# Side-chain swaps in a nanobody against a YVTN beta-propeller protein

The target was a YVTN family beta-propeller domain-containing protein from an Acidobacteriota bacterium, possibly just one domain of it.

Target sequence: MKRNFTMCTALLSLFSITTLAARPSGYHIIKKVTVPGTGGWDYVTVDEAGRRVYITHATQVEVLDADTFELVGTIPNTPGAHGVAIVPEFGRGFATAGKSDYVIIFGLKTLKTLSEVKVGKKPDAIIYDPATKHVFAMNGDSDSTTVINAADGKLAGTIDLGGEPELYQP

Starting nanobody (VHH): EVQLVESGGGLVQAGGSLRLSCAASGSTFPIPIMGWYRQAPGKQRVVVASILSVLIPVYSNSVKGRFTISRDNAKNTVYLQMNSLKPEDTAVYYCWLLDSDEKFYWGQGTQVTVSS

Structure prediction before any mutation:
Amino acid sequence: MKRNFTMCTALLSLFSITTLAARPSGYHIIKKVTVPGTGGWDYVTVDEAGRRVYITHATQVEVLDADTFELVGTIPNTPGAHGVAIVPEFGRGFATAGKSDYVIIFGLKTLKTLSEVKVGKKPDAIIYDPATKHVFAMNGDSDSTTVINAADGKLAGTIDLGGEPELYQP
Amino acid sequence: EVQLVESGGGLVQAGGSLRLSCAASGSTFPIPIMGWYRQAPGKQRVVVASILSVLIPVYSNSVKGRFTISRDNAKNTVYLQMNSLKPEDTAVYYCWLLDSDEKFYWGQGTQVTVSS
């Protein structure tokens, strides 16, 4: 009975080494999609539940179907577009316009601009927190964070690093 | 009522470290953003660090690379790990938060003194 124990140890060693070493890269291109226009590209944001891809491109956000990659629309007037935050529970999207210092709020269903919120200088990354229902825009050239209420699209406050906290009341 | 209680301040030699803590009570959950500001004698208050509820930190340039902010959402507590302390870091340190009703609160502060 003790003689068979050595063969089980050898089998475990072969399993571990052979399995890990044998895997080649399986990554390959399955599709190339041409998106029209000129200028700089920055962010890609995927809305898995809504089956959309948002691509920030120069002065607009291009919106593709996530399954077909066909263009379903654009969000205009986003000069220096960087980030997109998708808020399905309120039917809103939020895009940073880094060259105009705005956040553009658009309807997810219509892709039309609902409002524009003035923020700090060169808004870049934008993040939605579903637990707090707030959107945070990171303003790179003013070292600040703008807080937006996702439910009504109103400015909630600005946090300036190296400055005093702002108290903002509607 | 929201209350903020800071702790962990004290006297330390240059190059040393301190860890500040601040526990919040009375806020409606969750808290969108918490942070720290400081006020040196005769100077204006300046925000040194903030941290989002999604645990993304932001730092002022004066502390970047030396200070680390973190938070425990279960305890509504924010921390500031301060390494490589310099005499210019001498200040009263205040924690602050923006609550879910978009009201801003700050604590009574804790003294940090960095001797050369």
């Amino acid at each position: 009975m003790k003689r068979n124990f050595t063969m089980c140890t050898a089998l475990l060693s072969l399993f571990s080494i052979t399995t890990l070493a044998a895997r080649p890269s399986g990554y390959h291109i399955i599709k190339k999609v041409t998106v029209p226009g000129t200028g700089g590209w920055d962010y890609v944001t995927v809305d898995e539940a809504g089956r959309r891809v948002y691509i920030t491109h120069a002065t607009q956000v291009e919106v593709l179907d996530a399954d077909t990659f066909e263009l379903v629309g654009t969000i205009p007037n986003t000069p220096g577009a960087h980030g997109v935050a998708i808020v399905p529970e309120f039917g809103r999207g939020f895009a940073t316009a880094g060259k105009s210092d705005y956040v553009i709020i658009f309807g997810l269903k219509t892709l039309k601009t609902l409002s524009e919120v003035k923020v700090g200088k060169k808004p870049d990354a934008i993040i939605y927190d579903p637990a707090t229902k707030h959107v945070f825009a990171m303003n790179g050239d003013s070292d600040s964070t703008t807080v937006i209420n996702a439910a009504d699209g109103k400015l909630a406050g600005t946090i300036d690093l190296g400055g005093e906290p702002e108290l903002y009341q509607p | 009522e929201v209350q903020l209680v800071e702790s962990g301040g004290g006297l330390v030699q240059a190059g040393g470290s301190l860890r500040l803590s601040c526990a919040a009570s009375g806020s409606t959950f969750p808290i969108p953003i918490m942070g720290w500001y400081r006020q040196a004698p005769g100077k204006q208050r300046v925000v040194v660090a903030s941290i989002l509820s999604v645990l993304i930190p932001v730092y002022s340039n004066s502390v970047k690379g030396r200070f680390t902010i973190s938070r425990d959402n279960a305890k509504n507590t924010v921390y500031l790990q301060m390494n490589s302390l310099k005499p210019e870091d001498t200040a009263v340190y205040y924690c602050w938060l923006l609550d879910s009703d978009e009201k801003f609160y700050w604590g009574q502060g804790t003294q940090v003194t960095v001797s050369s």

The site combined hydrophobic strand residues of the target (Ile127, Phe136, Met138, Val147, Ile159), polar neighbors (Asp129, Thr132, His134, Asn149) and a loop from Leu161 to Leu167. The nanobody approached it with its CDR loops and part of its framework. Numbering is sequential along each chain, without an antibody scheme, and every swap was in the nanobody.

All structures and outcomes here are a model's predictions, unverified by experiment. Each step was compared with the parent sequence, the best design up to that point.

## Step 1: Val54Gln

Val54, in CDR2, rested against target Asp129. The swap was predicted to diminish binding sharply, and no reliable pose emerged. A longer, polar side chain may have fitted poorly where compact valine had sat. The parent sequence stayed.

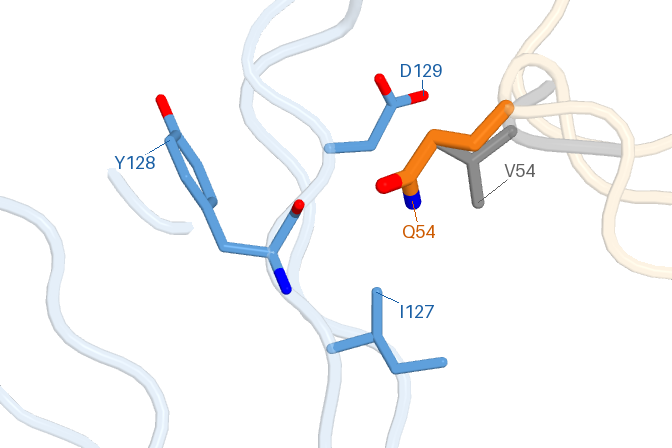
Val54Gln near target Ile127, Tyr128 and Asp129, with the old side chain gray, the new one orange and target residues blue. Only one of the repeated predictions is pictured each time, with dashes for its possible hydrogen bonds; the text counts only contacts that most of the models share.

## Step 2: Tyr59Trp

Tyr59, in CDR2, only grazed target Leu161. With tryptophan the modelled interaction got much weaker, the complex became uncertain, and the swap was dropped. So marginal a contact does not explain the loss, though the larger ring may have disturbed the nanobody itself.

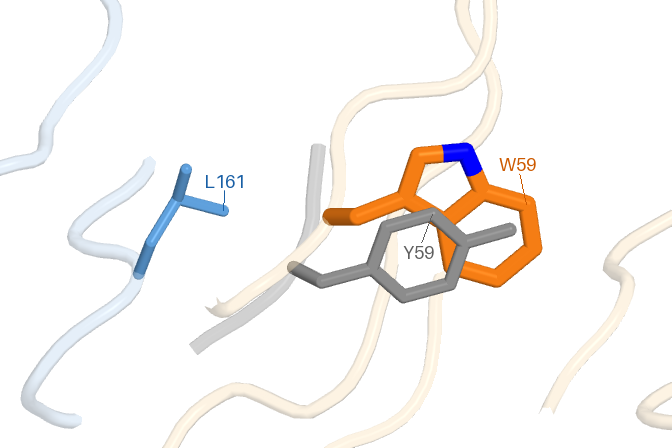
Tyr59Trp beside target Leu161.

## Step 3: Pro32Tyr + Tyr59Met

Pro32, in CDR1, lay against target Thr132, His134 and Phe136, while Tyr59 skimmed target Leu161. The pair was computed to be highly unfavorable and was discarded. No dependable pose was found. Tyrosine could have crowded proline's niche, but the swaps could not be judged separately here.

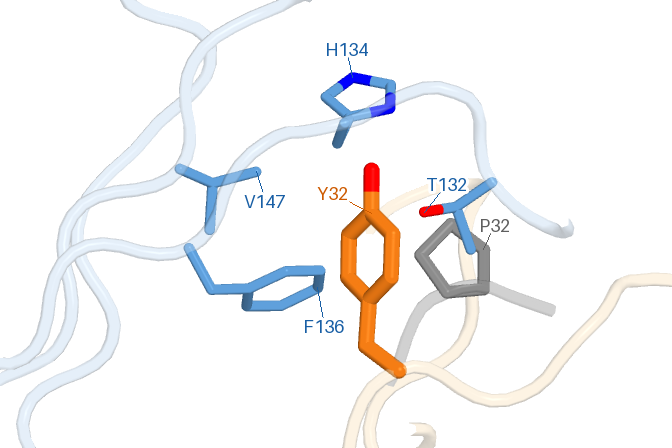
Pro32Tyr among target Thr132, His134, Phe136 and Val147.

## Step 4: Tyr59Met + Trp96Tyr

Tyr59 sat at the edge of target Leu161, and Trp96, in CDR3, leaned on target Ile159. Together the swaps were predicted to boost binding, and both entered the parent sequence. Met59 and Tyr96 kept their predecessors' contacts, and nanobody Ile33 now reached target Ile159. That extra hydrophobic packing may have helped, though neither swap could claim it alone.

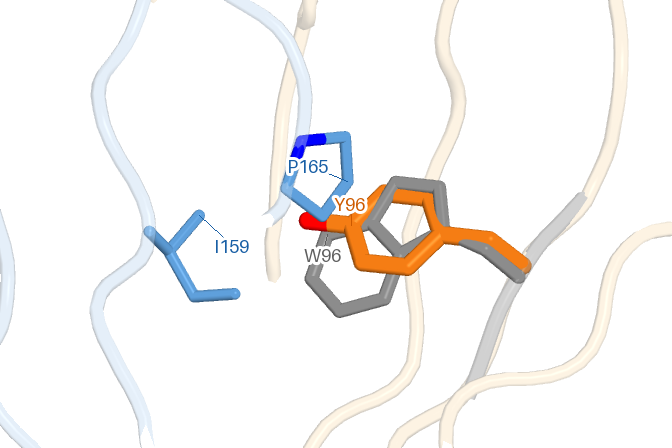
Trp96Tyr beside target Ile159 and Pro165.

## Step 5: Met59Tyr + Glu102Tyr

Met59 hardly met target Leu161. Glu102, in CDR3, hydrogen-bonded to target His134 and Asn149 and touched target Ala156. The modelled interaction got far weaker, with no trustworthy pose, so the parent sequence stood. Either swap, or their combination, could have been responsible.

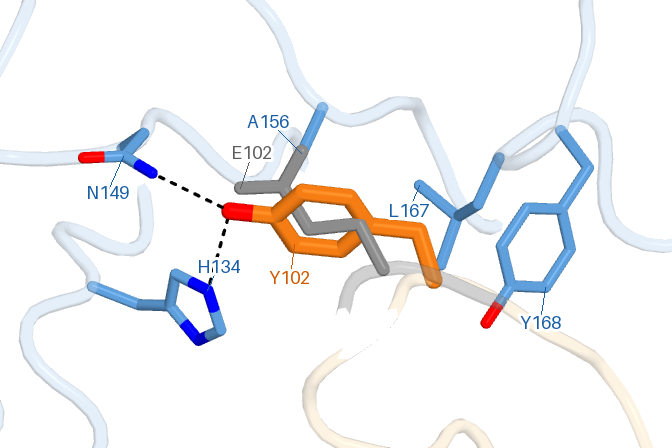
Glu102Tyr near target His134, Asn149, Ala156 and Leu167.

## Step 6: Pro32Leu

In the parent sequence, Pro32 contacted target Thr132 and Phe136. Leucine was computed to be favorable and was kept. It held those contacts and added target His134. Nanobody Leu52 also gained target Thr145, while nanobody Leu98 left target Val147. Leucine's greater reach probably filled this partly aromatic patch more completely.

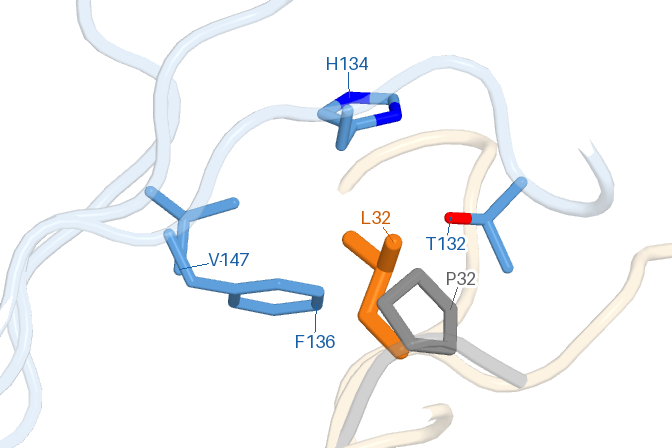
Pro32Leu against target Thr132, His134, Phe136 and Val147.

## Step 7: Ser53Leu

Ser53, in CDR2, formed a hydrogen bond with target Asp129. Replacing it was predicted to diminish binding greatly, and serine was retained. The model could not place the variant with confidence. Leucine has no hydroxyl to offer the carboxylate, and its bulk likely compounded the problem.

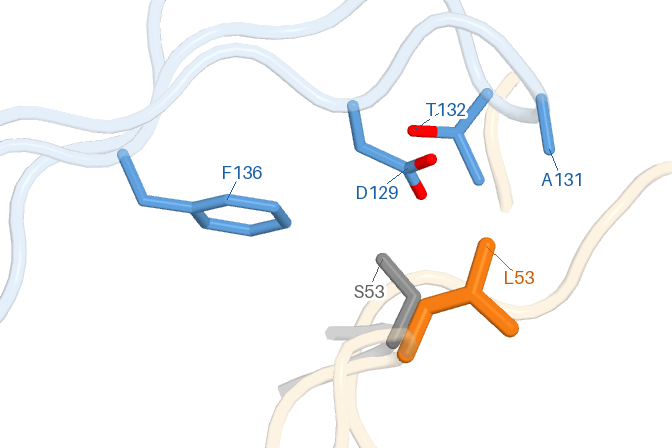
Ser53Leu, laid onto the parent's pose, near target Asp129, Thr132 and Phe136.

## Step 8: Leu52Phe

Leu52, in CDR2, nestled against target Phe136 and Thr145. The swap was computed to be strongly unfavorable and was not kept. Phe52 touched the same residues, but the pose moved, and nanobody Val47 lost its backbone hydrogen bonds to target Gly162 and Gly163. The rigid ring apparently needed enough room to pull the framework out of register.

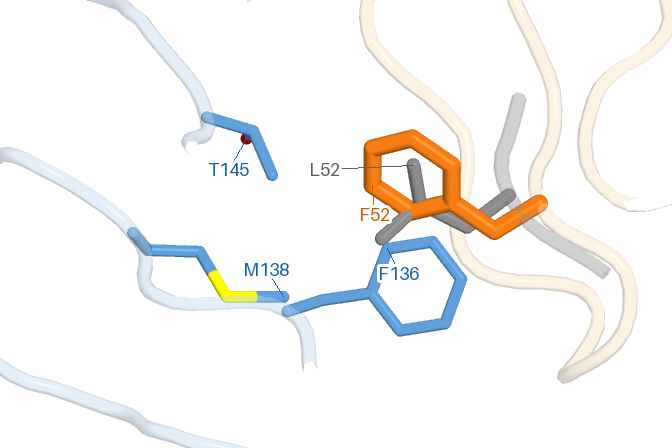
Leu52Phe beside target Phe136, Met138 and Thr145.

## Step 9: Leu52Ser + Glu102Leu

Leu52 covered target Phe136 and Thr145, while Glu102 hydrogen-bonded to target His134 and Asn149. The modelled interaction got much weaker, and no convincing pose remained. Serine offered little hydrophobic surface and leucine no side-chain hydrogen bonding, so either may have contributed. Both were dropped.

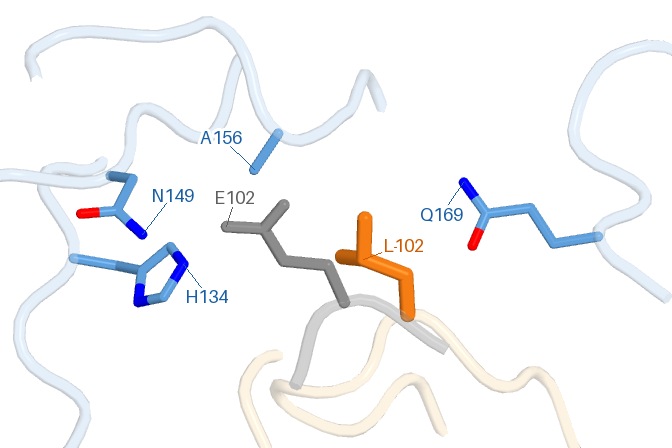
Glu102Leu near target His134, Asn149 and Ala156.

## Step 10: Leu52His + Ser100Asn

Leu52 again began against target Phe136 and Thr145, and Ser100, in CDR3, touched target Thr132. This pair was predicted to diminish binding, leaving the parent sequence unchanged. Yet His52 added target Met138 and a hydrogen bond to target Thr145, and Asn100 kept serine's contact. The contacts do not explain the decline, though burying a polar ring beside hydrophobic residues may have carried a cost.

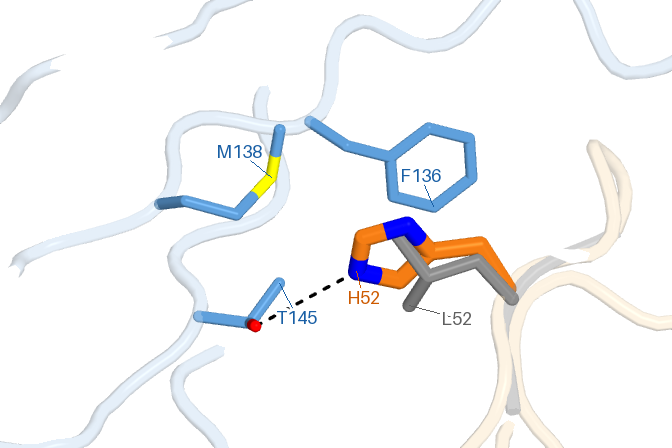
Leu52His beside target Phe136, Met138 and Thr145.

## Step 11: Leu52Val + Glu102Tyr

Leu52 sat on target Phe136 and Thr145, and Glu102 linked target His134 and Asn149 beside Ala156. The modelled interaction got stronger, and this variant became the parent sequence.

Val52 kept leucine's partners and added target Met138. Tyr102 gave up target Asn149 but still hydrogen-bonded to target His134, packing against it, Ala156 and Leu167. Nanobody Arg45 gained a salt bridge with target Glu164. A compact side chain at 52 and a broad one at 102 may have improved the seating together. Tyr102 had also appeared in step 5, so its value possibly depended on the surrounding sequence.

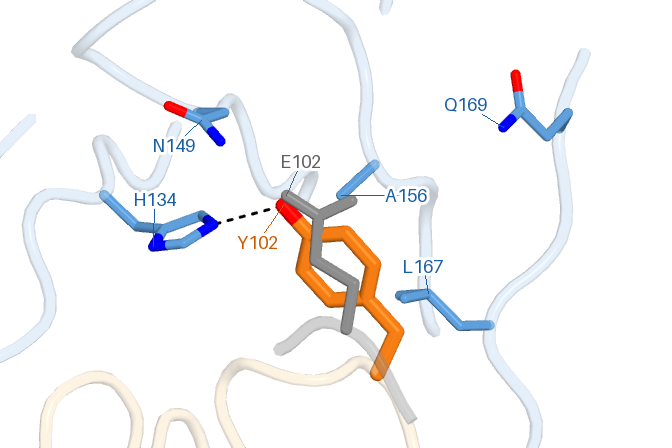
Glu102Tyr among target His134, Asn149, Ala156 and Leu167.

## Step 12: Ser53Tyr

Ser53 now lay against target Asp129 and Phe136, still hydrogen-bonded to the aspartate. Tyrosine was computed to be very unfavorable, gave no credible pose and was rejected. Its hydroxyl sits much farther from the backbone than serine's. With step 7, this suggested room only for a small hydrogen-bond donor.

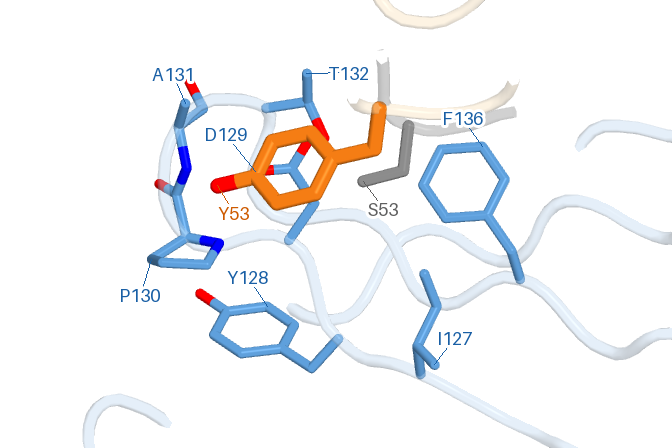
Ser53Tyr, laid onto the parent's pose, near target Asp129, Thr132 and Phe136.

## Step 13: Leu32Arg

Leu32 occupied the patch formed by target Thr132, His134 and Phe136. Arginine was predicted to diminish binding severely, so leucine stayed. The pose was unresolved. A long, charged side chain would probably have been costly to bury here.

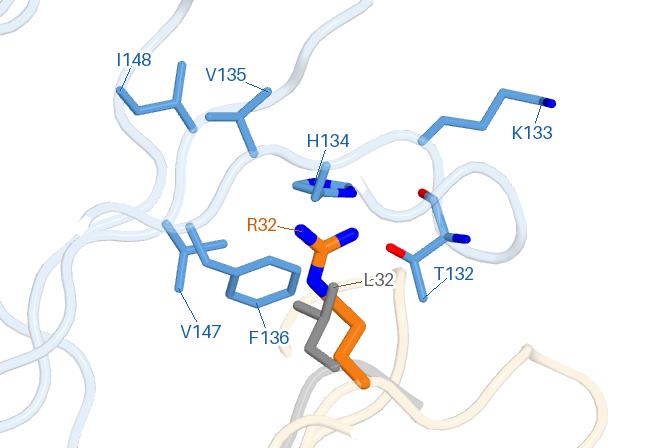
Leu32Arg, laid onto the parent's pose, near target Thr132, His134, Phe136 and Val147.

## Step 14: Tyr102Gly + Phe104Ile

Tyr102 engaged target His134, Ala156 and Leu167, while Phe104, also in CDR3, spanned target Ile159, Pro165, Glu166 and Leu167. The modelled interaction got far weaker, and neither swap was kept. Gly102 merely brushed target Ala156, and Ile104 held only target Ile159. The nanobody shifted and its Arg45 salt bridge broke. Removing both rings likely stripped away too much packing surface.

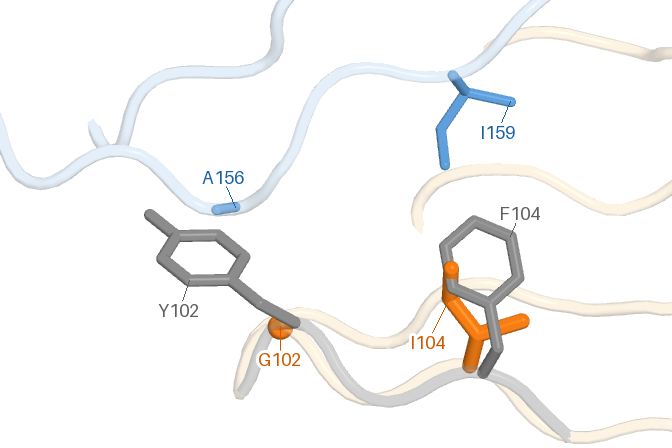
Tyr102Gly + Phe104Ile near target Ala156 and Ile159, with the old binder laid onto the new pose.

## Step 15: Leu32Tyr

Leu32 was in contact with target Thr132, His134 and Phe136. The swap was computed to be highly unfavorable and was set aside. Tyr32 lost target His134 and reached target Val147 and Ile159 in a displaced pose. The Arg45 salt bridge disappeared, as did nanobody Val47's backbone bond to target Gly163. The ring seemed too large, which could also account for step 3.

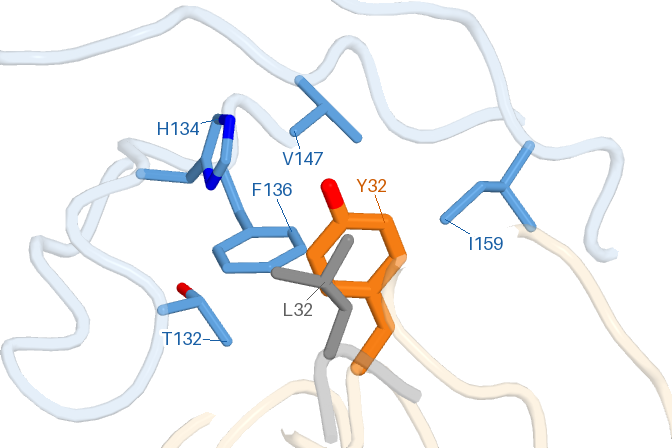
Leu32Tyr among target Thr132, His134, Phe136, Val147 and Ile159.

## Step 16: Leu32Val

Leu32 still bridged target Thr132, His134 and Phe136. Valine was predicted to diminish binding substantially, no firm pose was obtained, and the parent sequence held. Since the similarly small proline had been tolerated, size alone was an unlikely cause. Valine's branching near the backbone may have suited this loop poorly.

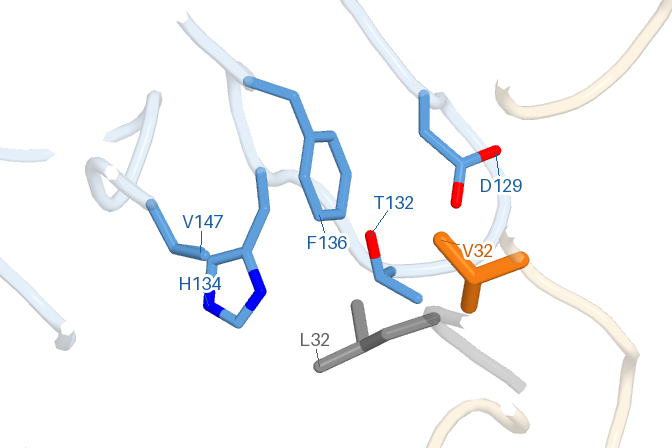
Leu32Val near target Thr132, His134, Phe136 and Val147.

## Step 17: Tyr96Trp

Tyr96 rested on target Ile159. Restoring tryptophan was predicted to boost binding, and the swap was kept. Trp96 covered both Ile159 and Pro165 of the target. Nanobody Tyr37 gained a hydrogen bond to the backbone of target Gly163, while nanobody Val47 lost its own. The wider ring probably spanned the hydrophobic surface better. This hinted that Met59 had driven the gain in step 4, although the background had since changed.

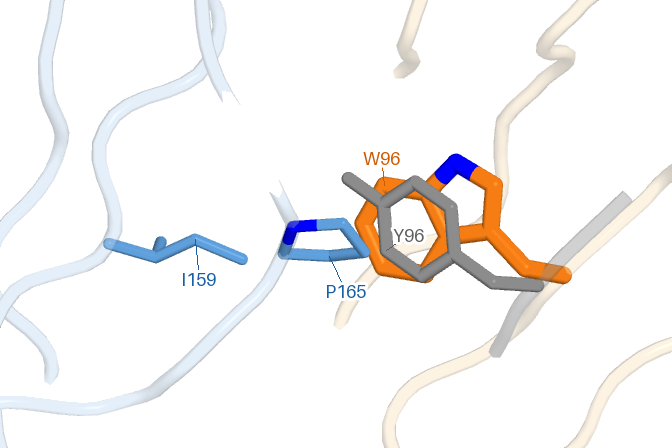
Tyr96Trp against target Ile159 and Pro165.

## The final design

The best design came from step 17 and carried Pro32Leu + Leu52Val + Tyr59Met + Glu102Tyr. Its modelled interaction was much stronger than the starting nanobody's, and its interface was predicted with confidence.

Final sequence: EVQLVESGGGLVQAGGSLRLSCAASGSTFPILIMGWYRQAPGKQRVVVASIVSVLIPVMSNSVKGRFTISRDNAKNTVYLQMNSLKPEDTAVYYCWLLDSDYKFYWGQGTQVTVSS

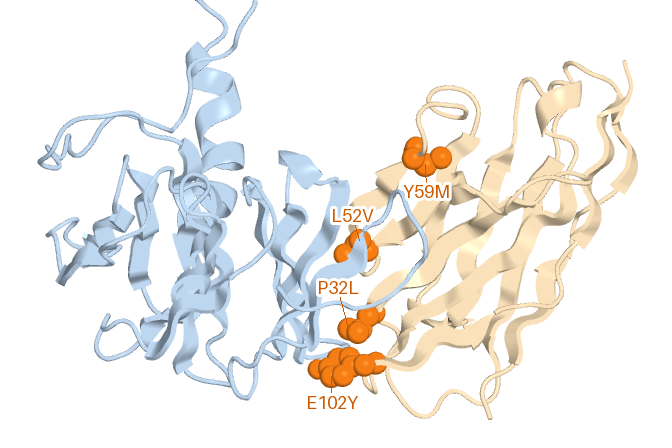
The final complex, with the target pale blue, the nanobody pale orange and side chains that differ from the start as orange spheres.

## What this target wants from a binder

The predictions favored closely fitted aliphatic side chains around target Phe136: leucine at nanobody position 32 and, alongside Tyr102, valine at 52. Position 53 favored a small hydrogen-bond donor, serine, facing target Asp129.

In CDR3 they favored aromatics, with Trp96 and Phe104 over target Ile159 and Pro165, and Tyr102 against target His134 and Leu167. Framework Tyr37, Arg45 and Val47 held the target loop from Gly162 to Pro165. Methionine at 59 accompanied the gains, for reasons its contacts left unclear.

The predictions argued against rings at 52, bulk at 53, glutamine at 54, tryptophan at 59, and tyrosine, arginine or valine at 32, as well as against removing the rings at 102 and 104 together. New local contacts were not favored when they displaced the framework from the target loop.